# Nanobody substitutions against a DUF433 domain-containing protein

Target, a DUF433 domain-containing protein: MATSLNIQPLNLPIAPGKNGVVRVSGTRVTLDTVIHAFLRGATAEEIAQQYPTLELPDVYATISYCLQNTDEVNAYLDKRMKHAQAVKAENRKRFDQSGIRERLLARKL

Starting nanobody: QLQLVESGGGLVQAGGSMRLSCAASRNVIIYVVGWHRQAPGKQRELVAKIGFDLTEYADSVKGRFTISRDNTKNTVYLQMNSLKVEDTAVYYCAAENGFTGETYWGQGTQVTVSS

The two are predicted to dock like this:
């Protein structure tokens, strides 16, 4: 028997979908979600508990990727923020004319 | 290389208000950004910091100062109200990469509170 560890390559558990949004392990959990939790001070263990569809090794691998690629992650989050603002502006324009949003906001709850 | 430029400092009477700005050379979404100050003969001390949507304040400024971030302008603000002579210091903007811990500093802006 060999006395050394049999080292196998690991697959990175993040991938972009068709719309370019990066998700973890084929789940609905976005890279943004994991980063936001981590930057708020959550441990990988706390993140896996909060998002039970994630396995702990995948959370650690995701954080490790971010540690090694901070400039890319920063740029990605900037694009995400700018896209979300563009979508909000377009949706507000369309739906403000319908009056639906004003009725929802005026509800007591 | 992240560069930080402070502005908005100057002379103000006690009880007055002032807003400092910290313009970053690129977005600071993954950074913890904060304000530190150093009065003559004293050590530099944390005043306030903002990491994503969390804020922390020194006890000496709580209730009087507000830190905020506008990521679309790559700018962090410190609104200073009810200023005291003891708030007189050079105020420095600092940004810490939330993943690596690498920290960048601005050159500072003087705030002088007169009685």
């Amino acid at each position: 028997m060999a006395t050394s560890l049999n080292i196998q390559p690991l697959n990175l558990p993040i991938a972009p979908g068709k719309n370019g949004v990066v998700r973890v392990s084929g789940t609905r959990v976005t890279l943004d979600t994991v980063i936001h939790a981590f930057l708020r001070g959550a441990t990988a263990e706390e993140i896996a508990q909060q998002y039970p569809t994630l396995e702990l090794p995948d959370v650690y691998a995701t954080i490790s990727y971010c540690l090694q690629n901070t400039d890319e992650v920063n740029a990605y989050l900037d694009k995400r923020m700018k896209h979300a603002q563009a979508v909000k502006a377009e949706n507000r324009k369309r739906f403000d004319q319908s009056g639906i949003r004003e009725r929802l906001l005026a509800r007591k709850l | 290389q992240l560069q930080l430029v402070e502005s908005g400092g100057g002379l103000v009477q006690a009880g007055g208000s002032m807003r400092l700005s910290c313009a970053a050379s690129r977005n600071v979404i993954i950074y913890v950004v904060g304000w530190h100050r150093q009065a003559p003969g004293k050590q530099r001390e944390l005043v306030a910091k903002i990491g994503f949507d969390l804020t922390e304040y020194a006890d000496s400024v709580k209730g009087r100062f507000t830190i905020s971030r506008d990521n679309t302008k790559n700018t962090v603000y410190l609104q200073m109200n009810s200023l005291k002579v003891e708030d007189t210091a050079v105020y420095y903007c600092a940004a810490e990469n939330g993943f690596t811990g690498e920290t960048y500093w601005g050159q500072g802006t003087q705030v002088t509170v007169s009685s």

All structures and binding effects described here, however plausible, were computed rather than measured.

## 1. I29N+I30P

Following I29N+I30P, the nanobody was predicted to bind far more weakly than the starting design, which remained the template. In CDR1, Ile29 had rested against target Leu77, Asp78 and Met81, and Ile30 against target Leu39, Thr70 and Asn74. The mutant could not be placed reliably. Asparagine may have been too polar, and proline may have disturbed the backbone hydrogen bond from position 30 to Asn74.

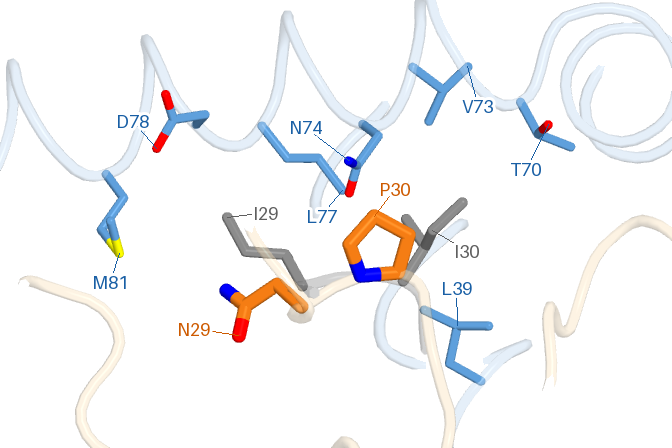
I29N+I30P laid onto the template's pose, with old side chains gray, new ones orange, and target residues including Leu39, Asn74 and Leu77 blue. Only one of the repeated predictions is pictured each time, with dashes for its possible hydrogen bonds; the discussion ignores those that don't recur across predictions.

## 2. I29L+V33M

With I29L+V33M, predicted binding improved, and the mutant became the template. Leu29 kept target Leu77 and Asp78 and added a backbone hydrogen bond to Asn74, while binder Thr72 took over the contact with target Met81. Met33, like the valine before it, made no lasting contact, so leucine seemed the likelier contributor, though neither substitution was tested alone.

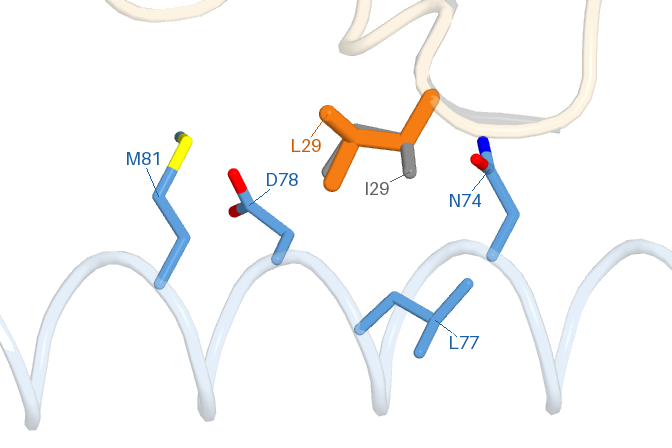
I29L beside target Asn74, Leu77, Asp78 and Met81.

## 3. I30W+F99L

Modelling placed I30W+F99L far below the template, with no dependable binding mode. Phe99 in CDR3 had occupied a largely hydrophobic patch of target Ile35, Phe38, Leu39, Cys66, Leu67 and Thr70. Leucine may have underfilled it, while tryptophan may have crowded the adjoining site of binder Ile30.

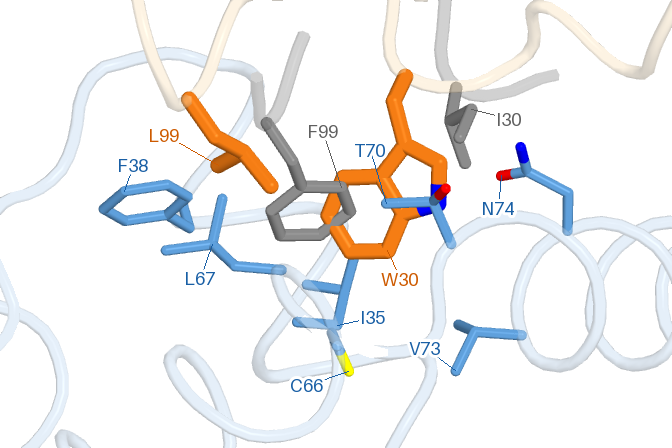
I30W+F99L near target Phe38, Leu67, Thr70 and Asn74.

## 4. L29T+D53Y

L29T+D53Y was a large downgrade to predicted binding and left the nanobody's placement uncertain. Threonine offered less nonpolar surface to target Leu77, and tyrosine lacked the charge behind binder Asp53's salt bridge to target Arg40. Either could have contributed.

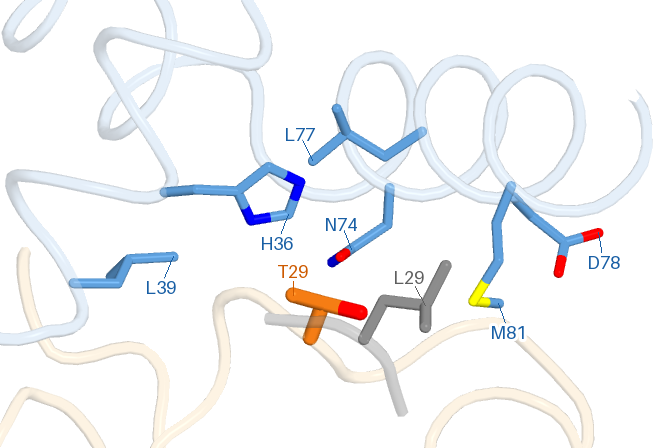
L29T with target Asn74, Leu77, Asp78 and Met81.

## 5. E56D+E96L

After E56D+E96L, the nanobody was expected to bind more weakly than the template. Neither glutamate had held a steady contact, whereas Asp56 reached target Leu105 and Leu96 reached target Arg107. These gains apparently did not offset the packing lost between binder Asn27 and target Asp78, and between binder Phe52 and target Leu39.

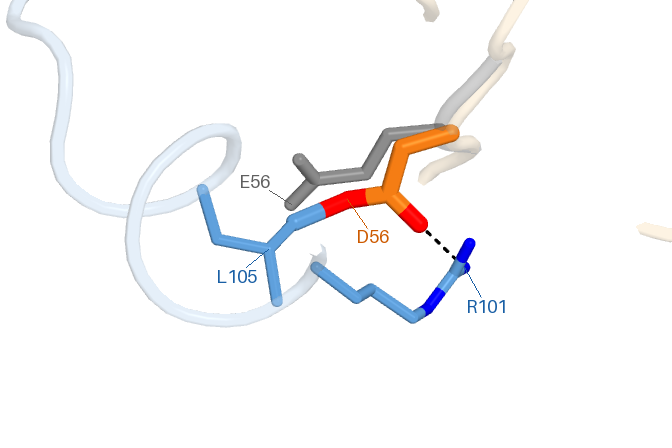
E56D near target Arg101 and Leu105, with the template laid onto the mutant's pose.

## 6. L29Y+N97T

With L29Y+N97T, computed binding suffered severely, and no convincing complex emerged. Tyrosine may have been too bulky for leucine's place against target Leu77 and Asp78, and the branched threonine may have fitted target Thr70 less well than binder Asn97 had.

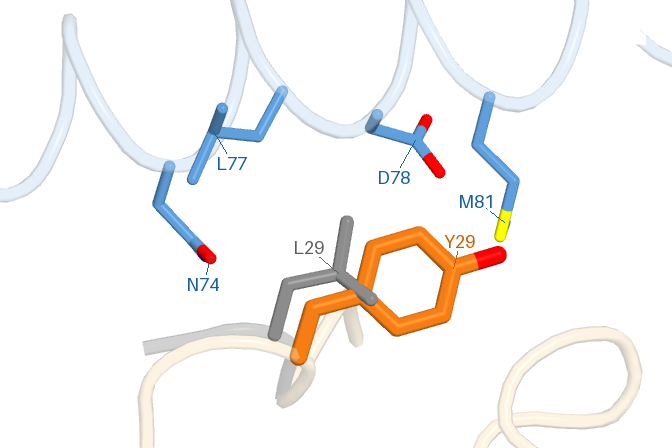
L29Y laid onto the template's pose beside target Leu77, Asp78 and Met81.

## 7. R26L+E56D

The predictions put R26L+E56D above the template, which it replaced. Binder Arg26 gave up its salt bridge to target Asp71, and neither Leu26 nor Asp56 engaged the target steadily. The bridge thus appeared dispensable, but the contacts did not explain the gain.

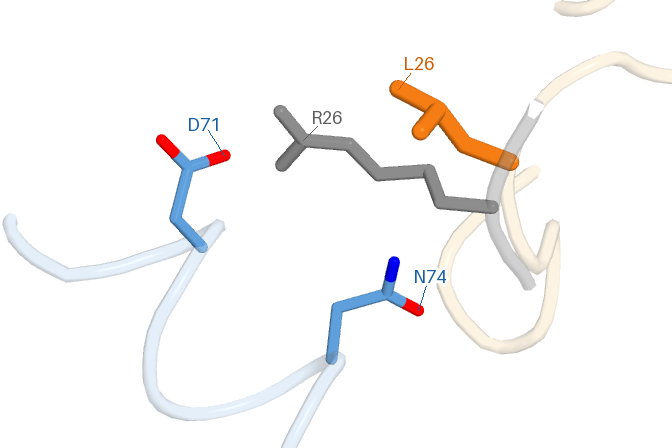
R26L near target Asp71 and Asn74.

## 8. V32L+T100N

V32L+T100N amounted to a downgrade in modelled binding. Position 32 lost a faint contact with target Leu39, and where Thr100 had leaned on target Leu67, Asn100 only grazed Thr70. Packing against target Arg40 and Ile63 also disappeared. New contacts from binder Ile30 to target Leu39 and binder Asn97 to target Thr70 seemingly fell short of compensating.

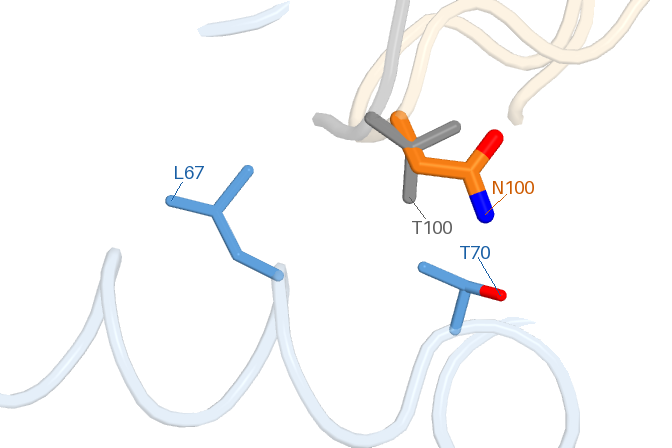
T100N beside target Leu67 and Thr70.

## 9. I30T+G51V

Following I30T+G51V, predicted binding was far weaker than the template's. Thr30 touched target Leu39 and Asn74 but lacked isoleucine's Thr70 contact and backbone hydrogen bond to Asn74. Val51 pressed on target Leu39, which glycine had merely brushed. The nanobody shifted, and its Asn27 and Leu29 each lost a hydrogen bond to Asn74, suggesting a loosened CDR1.

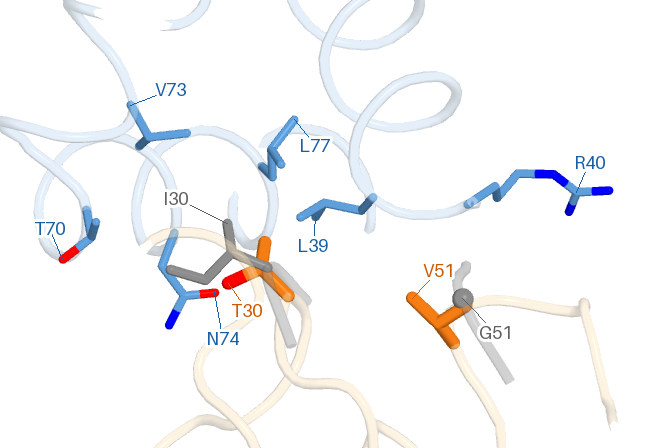
I30T+G51V near target Leu39, Arg40, Thr70 and Asn74.

## 10. L54D+T100V

In the case of L54D+T100V, predicted binding fell sharply. Binder Leu54 had lain against target Arg40, and binder Thr100 against target Leu67. Aspartate near arginine and valine near leucine looked chemically reasonable, and without a trustworthy model of the complex the loss went unexplained.

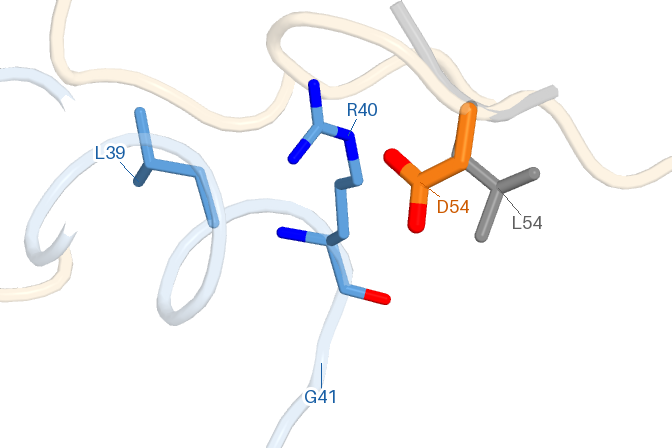
L54D laid onto the template's pose near target Leu39, Arg40 and Gly41.

## 11. L29N+I30T

Modelling ranked L29N+I30T far beneath the template and gave no settled pose. Two aliphatic side chains that had covered the target helix from Thr70 to Asp78 became polar, which probably made them costlier to bury.

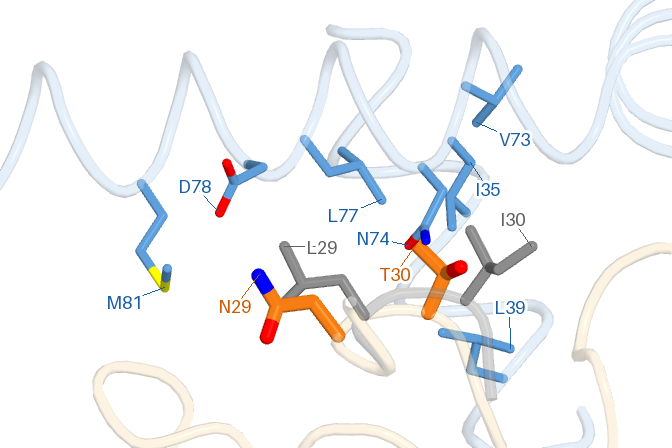
L29N+I30T laid onto the template's pose near target Leu39, Asn74 and Leu77.

## 12. L29T+G51N

L29T+G51N was a steep downgrade in computed binding, despite added hydrogen bonds. Thr29 kept leucine's contacts and bonded to target Asp78, while Asn51 bonded to the backbone of target Leu39. However, the nanobody moved, parting its Phe99 from target Ile63 and its Thr100 from target Leu67. Both replacements of Gly51 came with a shift, hinting at little room there.

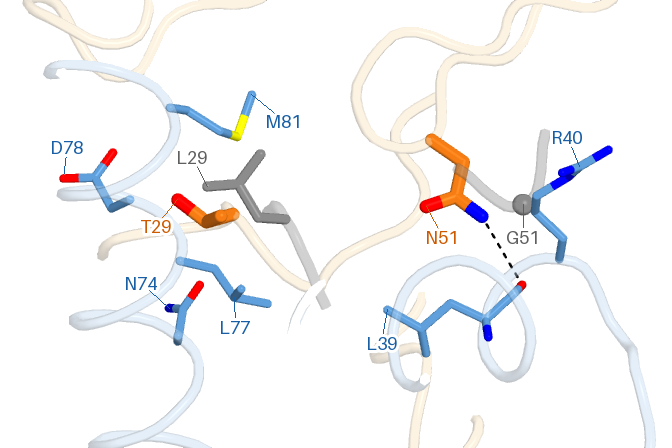
L29T+G51N with target Leu39, Arg40, Leu77 and Asp78.

## 13. N27V+F52L

After N27V+F52L, the nanobody was predicted to bind much more weakly than the template. Val27 kept a backbone hydrogen bond to target Asn74 but could not reproduce the one from asparagine's side chain. Leu52 retained target His36 but lost Leu39 and Arg40, which the larger aromatic ring had reached. Either loss may have mattered.

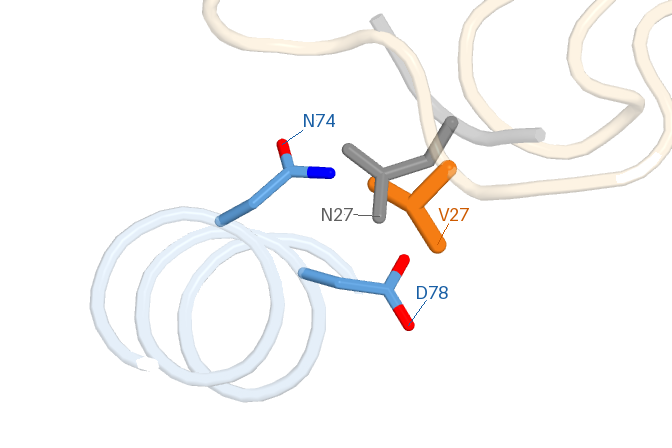
N27V beside target Asn74 and Asp78.

## 14. L29M+T100A

With L29M+T100A, modelled binding suffered heavily, and no reliable complex formed. Flexible methionine may have matched target Leu77 and Asp78 less well than leucine, while alanine offered target Leu67 less surface than threonine.

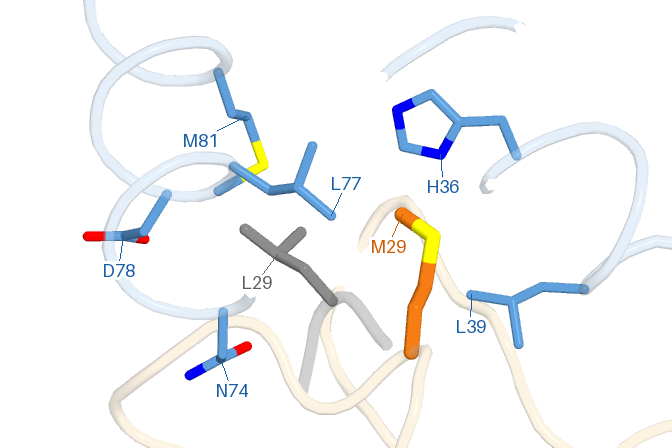
L29M near target Asn74, Leu77, Asp78 and Met81.

## 15. L29N+D56E

The calculations set L29N+D56E far below the template. Asn29 preserved the backbone hydrogen bond to target Asn74 but lost the packing against Leu77 and Asp78. Elsewhere, contacts with target Leu39 and Arg40 were gained, and those with Ile63 and Leu67 lost. Binder position 56 had no steady contact in either form, making position 29 the likelier cause.

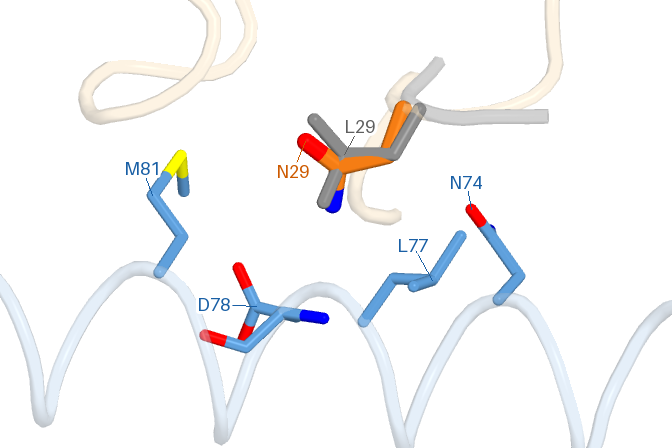
L29N beside target Asn74, Leu77, Asp78 and Met81.

## 16. V28L+L54G

V28L+L54G was an upgrade to predicted binding and became the template. Leu28, like valine, only skimmed target Asn74, and Gly54 gave up the contact with target Arg40. The benefit may have been indirect: binder Asn27 gained packing against Asn74 and a hydrogen bond to its backbone, and binder Ile30 regained target Leu39. Meanwhile, binder Asp53 lost its salt bridge to Arg40, binder Phe52 its contact with target His36, and binder Leu29 its backbone bond to Asn74.

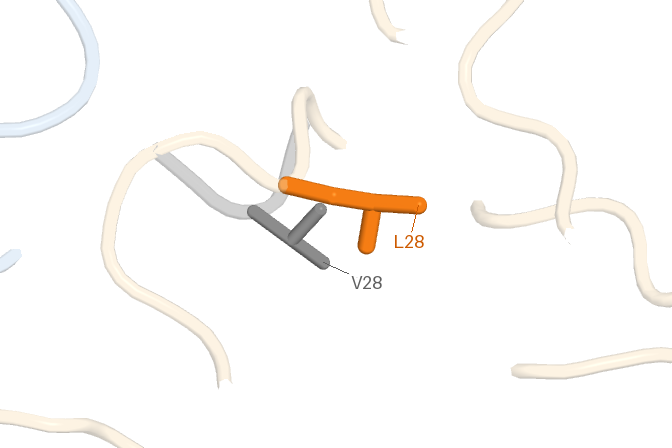
V28L, with no target residue close enough to be drawn.

## 17. E96L+G98K

Following E96L+G98K, expected binding was far weaker than the template's. Position 96 stayed out of steady contact. Lys98 lay against target Leu39, where glycine had only brushed Phe38 and Leu39. Its bulk may have displaced neighbours, since binder Ile30 lost Leu39 and its backbone bond to target Asn74, and binder Asn97 lost its hydrogen bond to target Thr70.

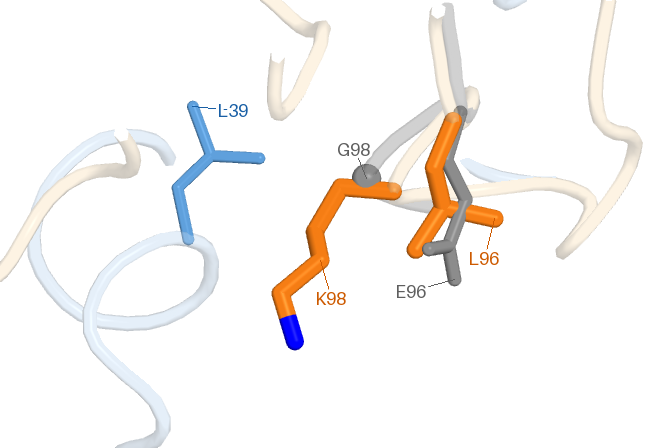
E96L+G98K with target Leu39.

## What the target wants from a binder

Mutant 16 was the best design, with predicted binding far better than at the start. It carried R26L+V28L+I29L+V33M+L54G+E56D, and its interface was modelled with confidence.

Final nanobody: QLQLVESGGGLVQAGGSMRLSCAASLNLLIYVMGWHRQAPGKQRELVAKIGFDGTDYADSVKGRFTISRDNTKNTVYLQMNSLKVEDTAVYYCAAENGFTGETYWGQGTQVTVSS

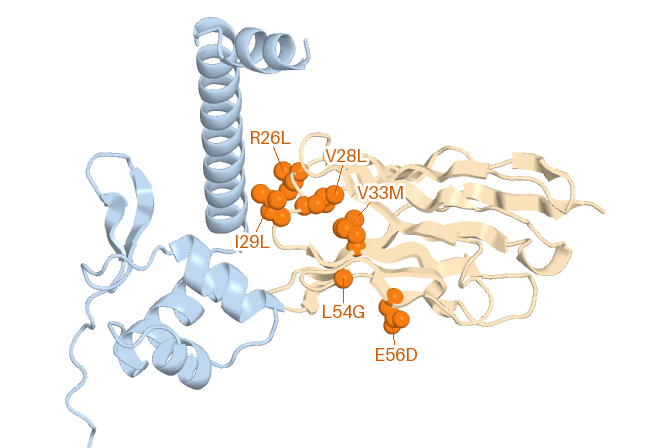
The whole final complex, with the target pale blue, the binder pale orange, and side chains that differ from the start as orange spheres.

The predictions favored hydrophobic packing on the target's helices, supported by hydrogen bonds. In CDR1, this meant leucine at 29 against target Leu77, Asp78 and Met81, isoleucine at 30 against target Leu39, Thr70 and Asn74, and asparagine at 27 bonded to Asn74. Binder Phe99 supplied an aromatic ring to the patch around target Phe38 and Leu67, and binder Phe52 another to target Leu39 and Arg40. Binder Asn97 bonded to target Thr70, and framework Thr72 met target Met81.

The predictions disfavored mutants with polar or aromatic side chains at binder positions 29 and 30, larger residues in place of Gly51 or Gly98, or replacements for Thr100. The salt bridges to target Asp71 and Arg40 appeared expendable, and added hydrogen bonds did not ensure better predicted binding. Because substitutions always came in pairs, these preferences for individual positions remained inferences.